# Mutating a nanobody against 5-formyltetrahydrofolate cyclo-ligase

The target is 5-formyltetrahydrofolate cyclo-ligase from Candidatus Kinetoplastibacterium.

Target sequence: MTNKKIRSILKIKRLEMSAEERDIDSDSIQKQLFHWIKNITANSLKTENSLQIATFWPMKLEPNIIWLNNKLSELENVNLSLPVTKDSDRYLEFREWDPSVQLIKGKYGILEPYSKSVITKPNIIFVPTLGYSNVGDRIGYGSGYYDRTLAELINQNYKFITIGIAWDQGLITESYKAAQHDIRLNAIVTPSGWINKSYKEYIP

Starting nanobody, numbered sequentially like the target: QVQLVESGGALVQPGGSLRLSCAASGFLSKARFLRWYRQAPGKEREWVAGMSRRTGNNSYEDSVKGRFTISRDDARNTVYLQMNSLKPEDTAVYYCNVKRNINYWGQGTQVTVSS

Every structure and change in binding here is a prediction, not a measurement.

Round 1. In the binder's CDR3 loop, the mutations are asparagine 101 to serine and asparagine 103 to tyrosine. Asn101's backbone hydrogen-bonds to target Ser50, and Asn103 bonds to the target backbone at Ser73, Glu74 and Leu75. The predicted effect is negative, so the starting design remains the parent sequence. The variant cannot be placed reliably, but tyrosine may be too long to reproduce asparagine's bonds.

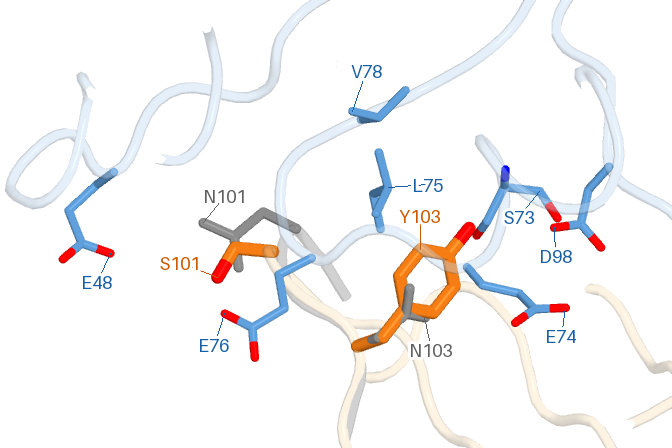
Asparagine 101 to serine and asparagine 103 to tyrosine, overlaid on the parent's pose (old side chains gray, new orange), with target residues including Ser73 to Glu76 in blue. Dashes in these pictures mark polar contacts in a single prediction; the description keeps to bonds found in a majority of the models.

Round 2. Isoleucine 102 to leucine accompanies asparagine 103 to tyrosine. Binder Ile102 rests against target Glu76, beside the backbone that Asn103 holds. The variant scores below the parent sequence and is dropped. Its placement is uncertain, and suspicion falls on the tyrosine shared with round 1, although neither round isolates it.

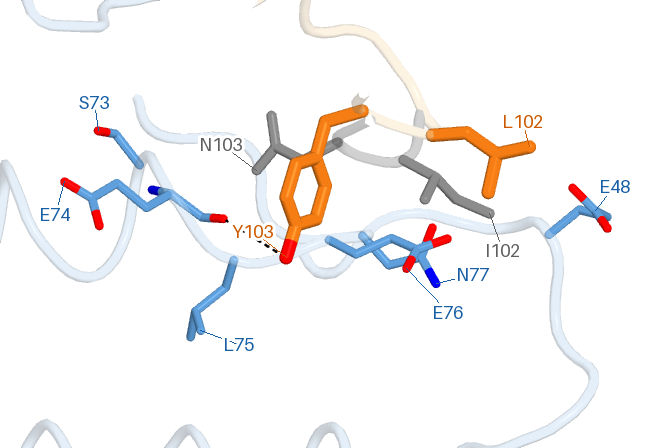
Isoleucine 102 to leucine and asparagine 103 to tyrosine, with target Ser73 to Asn77.

Round 3. Phenylalanine 33 to tyrosine in CDR1 comes with arginine 54 to glutamate in CDR2. Binder Phe33 lies against target Glu96, Asp98 and Val101, and Arg54 against target Ser117. Predicted affinity rises sharply, and both mutations enter the parent sequence. Tyr33 touches target Asp98, Ser100 and Val101, while Glu54 hydrogen-bonds to target Ser115 and Ser117 and the backbone of Lys116 and Ser117. These bonds may outweigh repulsion from nearby target Glu96, though either mutation could drive the gain.

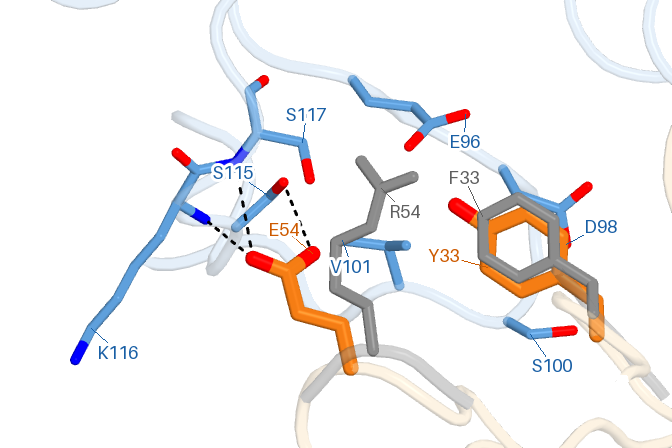
Phenylalanine 33 to tyrosine and arginine 54 to glutamate, with target Glu96, Asp98 and Ser115 to Ser117.

Round 4. CDR2 receives glutamate 54 to leucine, threonine 55 to valine and asparagine 57 to alanine. The old residues respectively contact the target's Ser115 to Ser117 stretch, Tyr114 and Gln102. The combination is computed to be unfavorable and is discarded. Leu54 touches target Glu96 and Ser117, Val55 stays against target Tyr114, and Ala57 hardly reaches the surface. Nonpolar contact probably fails to repay the hydrogen bonds lost at binder positions 54 and 57.

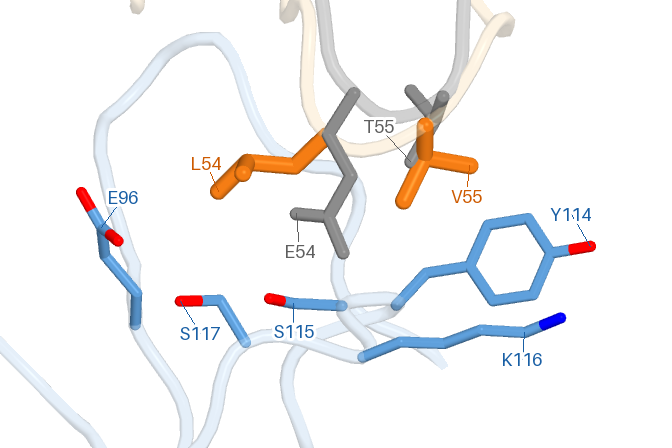
Glutamate 54 to leucine and threonine 55 to valine, with target Glu96 and Tyr114 to Ser117.

Round 5. The mutations are methionine 51 to isoleucine, lysine 99 to leucine and isoleucine 102 to histidine. Binder Met51 grazes target Ser100, Lys99 bonds to the backbone of target Val78, and Ile102 meets target Glu76. By the model, this variant is far less likely to bind, and the parent sequence stands. Losing lysine's hydrogen-bond donor may matter, but no dependable structure emerges to explain the result.

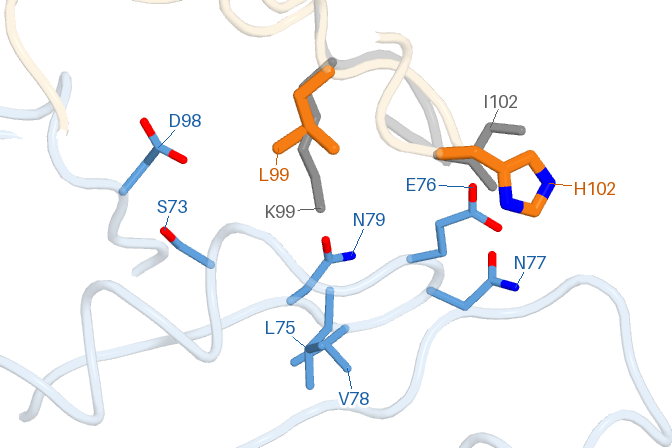
Lysine 99 to leucine and isoleucine 102 to histidine, overlaid on the parent's pose, with target Glu76, Val78 and Asp98.

Round 6. Next come arginine 53 to tyrosine, serine 59 to asparagine and isoleucine 102 to arginine. Binder Arg53 has no consistent partner, Ser59 bonds to the backbone of target Ser100, and Ile102 leans on target Glu76. The predicted effect is positive, and all three are carried forward. Arg102 forms a salt bridge with target Glu76, and Asn59 bonds to the backbone of target Pro99 while touching Ser100 and Gln102. Tyr53 stays unengaged, so charge pairing and asparagine's longer reach are the likelier contributors.

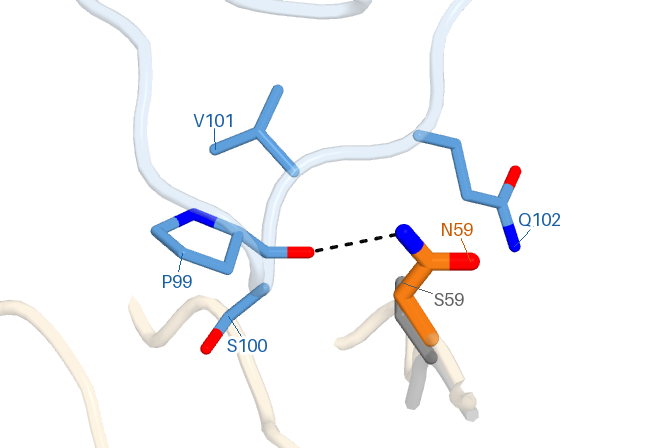
Serine 59 to asparagine, with target Pro99 to Gln102.

Round 7. This round combines tyrosine 33 to lysine, asparagine 59 to methionine and arginine 102 to asparagine. In the parent sequence, Tyr33 now hydrogen-bonds to target Glu96, Asn59 bonds to target Pro99, and Arg102 pairs with target Glu76. Predicted affinity falls steeply, and none is kept. Lys33 gains a salt bridge to target Asp98 and Asn102 a bond to target Ser50, but the three earlier interactions disappear. A new charge pair apparently cannot offset losing these and the aromatic ring.

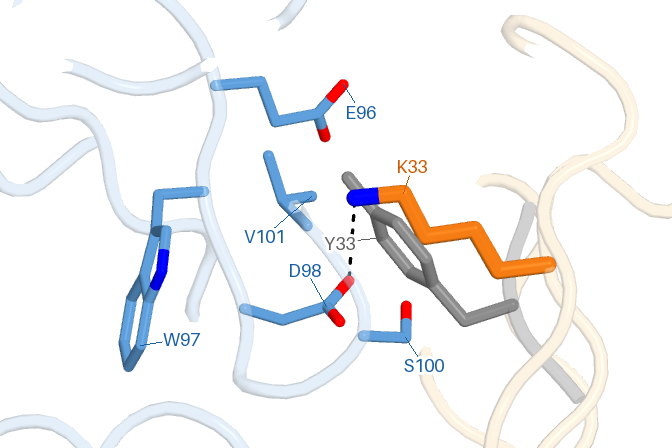
Tyrosine 33 to lysine, with target Glu96, Asp98 and Val101.

Round 8. The same binder residues, linked to target Glu96, Pro99 and Glu76, change differently: tyrosine 33 to phenylalanine, asparagine 59 to aspartate and arginine 102 to threonine. The variant scores far below the parent sequence and is set aside. Phe33 keeps ring contact without the hydrogen bond, Asp59 loses the backbone bond, and Thr102 only brushes target Glu76 and Asn77. Aspartate lacks asparagine's donor group and threonine lacks arginine's charge, which plausibly contributes.

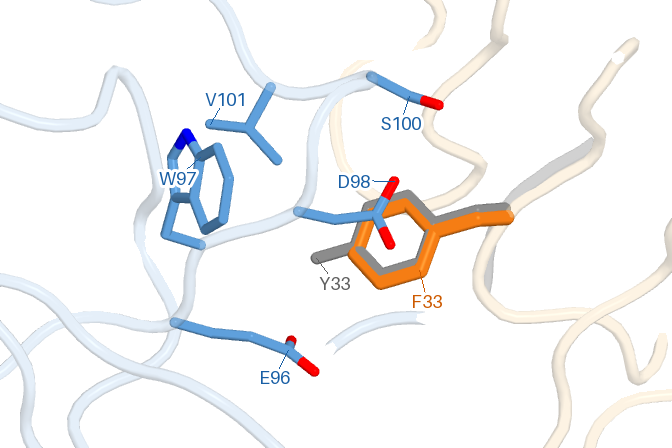
Tyrosine 33 to phenylalanine, with target Glu96, Asp98 and Val101.

Round 9. Glutamate 54, asparagine 57 and asparagine 59 each change to serine. They respectively contact the target's Ser115 to Ser117 stretch, Tyr114 and the region around Pro99. Predicted affinity falls, leaving the parent sequence unchanged. Binder Ser54 finds no lasting partner, Ser57 skims the surface, and Ser59 touches target Ser100 without a hydrogen bond. Serine is polar, but here it seems too short to preserve the parent's contacts.

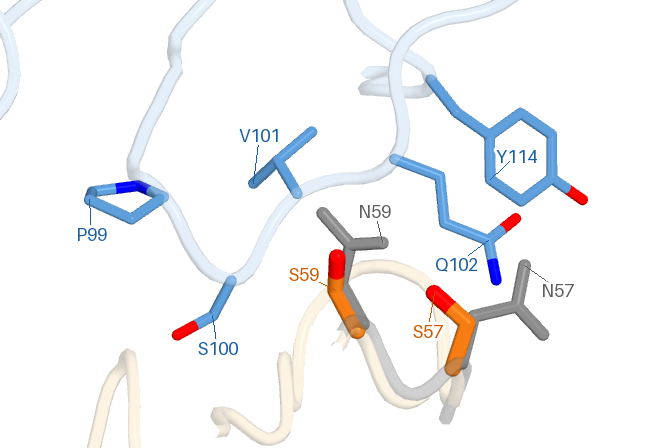
Asparagines 57 and 59 to serine, with target Pro99 to Gln102 and Tyr114.

Round 10. Tyrosine 33 to glycine joins asparagine 101 to tryptophan and asparagine 103 to tyrosine. Binder Tyr33 covers target Asp98, Ser100 and Val101, Asn101 grazes target Asn77, and Asn103 bonds along target Glu74 to Glu76. The predicted effect is strongly negative, and the mutations are dropped. The model cannot settle on a binding arrangement, perhaps because removing a ring from CDR1 and crowding CDR3 disturbs separate anchors at once.

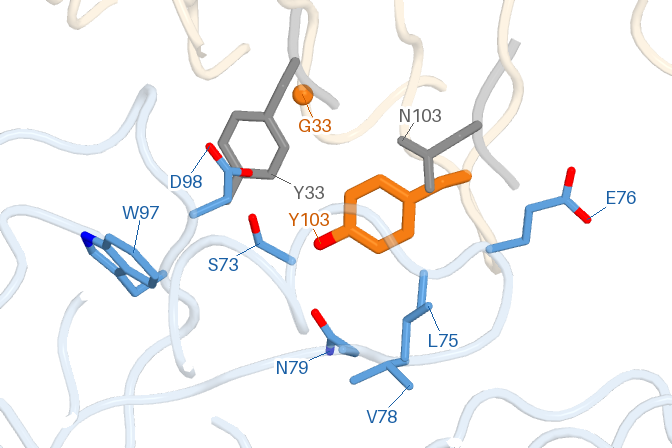
Tyrosine 33 to glycine and asparagine 103 to tyrosine, with target Leu75, Glu76 and Asp98.

Round 11. The mutations are tyrosine 33 to histidine and asparagine 57 to methionine. Binder Tyr33 bonds to target Glu96 and reaches Val101, while Asn57 touches target Tyr114. The pair is computed to be highly unfavorable and is not retained. His33 keeps the hydrogen bond but loses target Val101, Met57 touches target Gln102 and Tyr114, and binder Asn103 loses some bonds. A smaller, more polar ring may fit less well, though the contacts do not fully explain so large a drop.

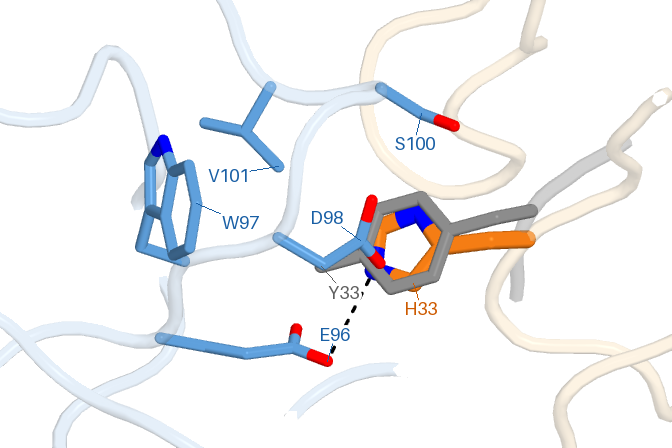
Tyrosine 33 to histidine, with target Glu96, Asp98 and Val101.

Round 12. Arginine 35 to tyrosine comes with asparagine 58 to lysine and arginine 102 to histidine. The binder's arginines form salt bridges with target Asp98 and Glu76 respectively, and Asn58's backbone bonds to target Gln102. The model finds binding much less likely, so the parent sequence stays. Removing both charge pairs is a plausible cause, but the complex is too uncertain to confirm it.

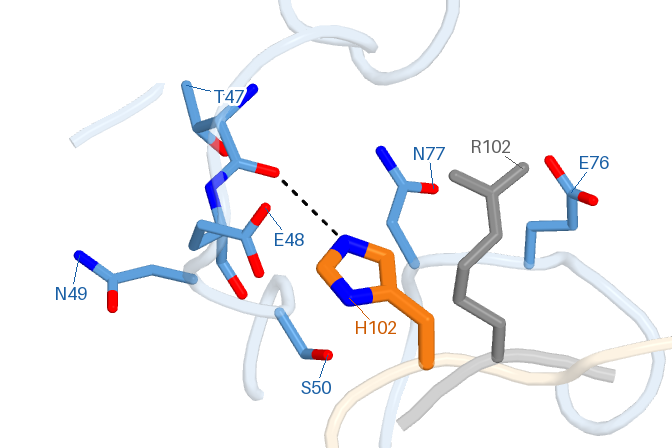
Arginine 102 to histidine, with target Thr47, Glu48 and Glu76.

Round 13. Tyrosine 33 to phenylalanine comes with arginine 35 to serine and serine 52 to isoleucine. Binder Tyr33 bonds to target Glu96, Arg35 engages target Asp98 and Ser73, and Ser52 scarcely meets target Ser100. The variant scores above the parent sequence and replaces it. Phe33 lies across target Glu96, Trp97, Asp98 and Val101, Ser35 bonds to target Ser100, and Ile52 meets target Val101. Binder Lys99 now contacts target Asp98, and Glu54 no longer sits near the like charge of target Glu96. A smaller residue 35 may permit a closer fit, with isoleucine adding nonpolar contact.

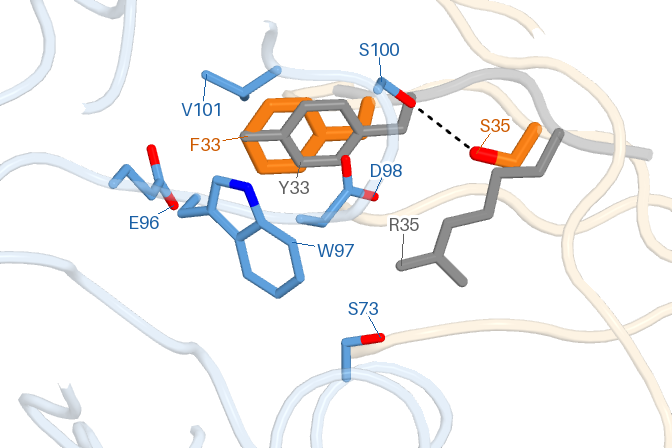
Tyrosine 33 to phenylalanine and arginine 35 to serine, with target Glu96 to Asp98, Ser100 and Val101.

Round 14. The mutations are phenylalanine 33 to leucine, glycine 50 to serine and arginine 102 to glycine. Binder Phe33 covers the patch around target Trp97, Gly50 just reaches target Ser100, and Arg102 now contacts target Glu48 and the Thr47 backbone. Predicted affinity falls a long way, and all three are discarded. No trustworthy placement results, so lost ring contact, crowding at position 50 and a floppier CDR3 all remain possible causes.

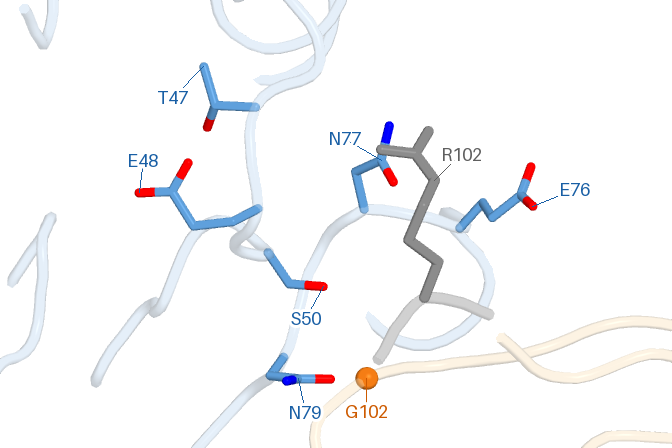
Arginine 102 to glycine, with target Thr47, Glu48 and Glu76.

Round 15. Phenylalanine 33 to isoleucine accompanies asparagine 101 to leucine and asparagine 103 to proline. Binder Phe33 spans target Glu96 to Asp98 and Val101, Asn101 bonds to target Ser50, and Asn103 to the target backbone at Leu75, Glu76 and Val78. The set is computed to be very unfavorable and is left behind. Ile33 touches only target Asp98, Leu101 disengages, and Pro103 merely rests on target Glu76. Proline has no hydrogen-bond donor, which probably compounds the loss of the ring.

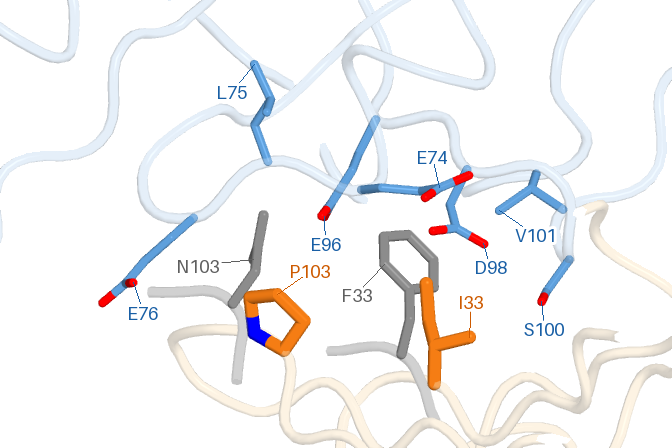
Phenylalanine 33 to isoleucine and asparagine 103 to proline, with target Glu76, Glu96 and Asp98.

Round 16. Arginine 32 to valine joins phenylalanine 33 to tryptophan and asparagine 59 to isoleucine. Binder Arg32 pairs with target Glu96 and bonds to Asn79, Phe33 covers the target's Trp97 patch, and Asn59 bonds to target Pro99. The variant scores far below the parent sequence, which is retained. Trp33 keeps the ring's partners, but Val32 loses steady contact and Ile59 loses the backbone bond. The missing polar interactions are the likelier cause, though tryptophan's bulk may also matter.

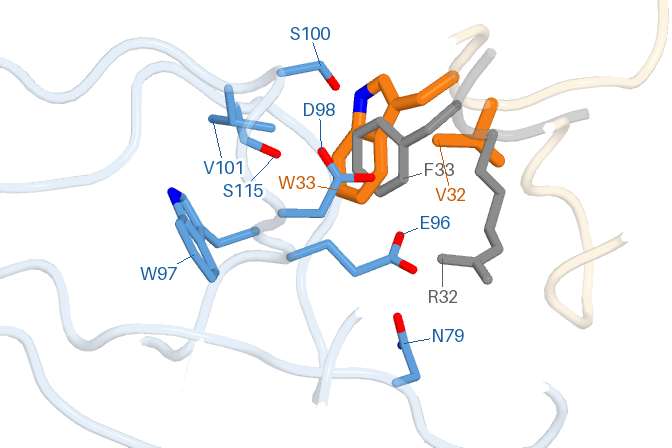
Arginine 32 to valine and phenylalanine 33 to tryptophan, with target Asn79 and Glu96 to Asp98.

The best design comes from round 13, with predicted affinity far above the start. It carries arginine 35 to serine, serine 52 to isoleucine, arginine 53 to tyrosine, arginine 54 to glutamate, serine 59 to asparagine and isoleucine 102 to arginine. Position 33 is back to phenylalanine.

Final sequence: QVQLVESGGALVQPGGSLRLSCAASGFLSKARFLSWYRQAPGKEREWVAGMIYETGNNNYEDSVKGRFTISRDDARNTVYLQMNSLKPEDTAVYYCNVKRNRNYWGQGTQVTVSS

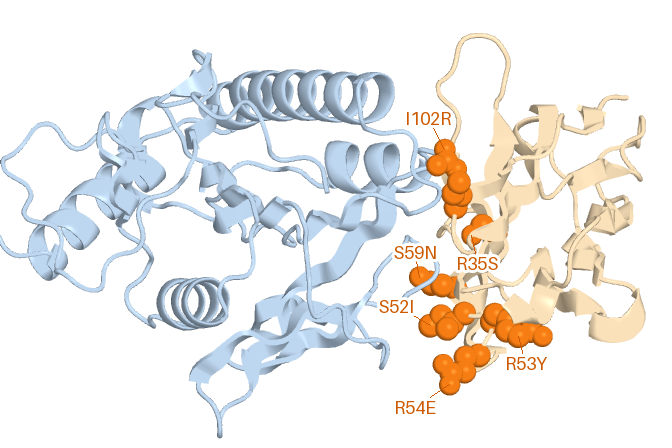
The final complex, with the target pale blue, the binder pale orange and side chains that differ from the start as orange spheres.

Because mutations always come in groups, preferences at single positions are inferences. Against target Glu96 to Gln102, the predictions favor a binder with phenylalanine or tyrosine at 33, arginine at 32 and a hydrogen-bond donor such as asparagine at 59. Small Ser35 and nonpolar Ile52 are favored alongside Phe33, with binder Lys99 taking over the salt bridge to target Asp98.

Along target Glu74 to Val78, they favor a compact asparagine at binder position 103 to bond with the backbone, and arginine at 102 within reach of target Glu76 or Glu48. The binder's framework residues Tyr37, Arg45 and Trp105 contact target Glu74 but remain untested. The predictions disfavor combinations that put tyrosine or proline at 103, shrink or remove the ring at 33, take the charge from 32, 99 or 102, or replace CDR2's polar contacts wholesale with short or nonpolar side chains.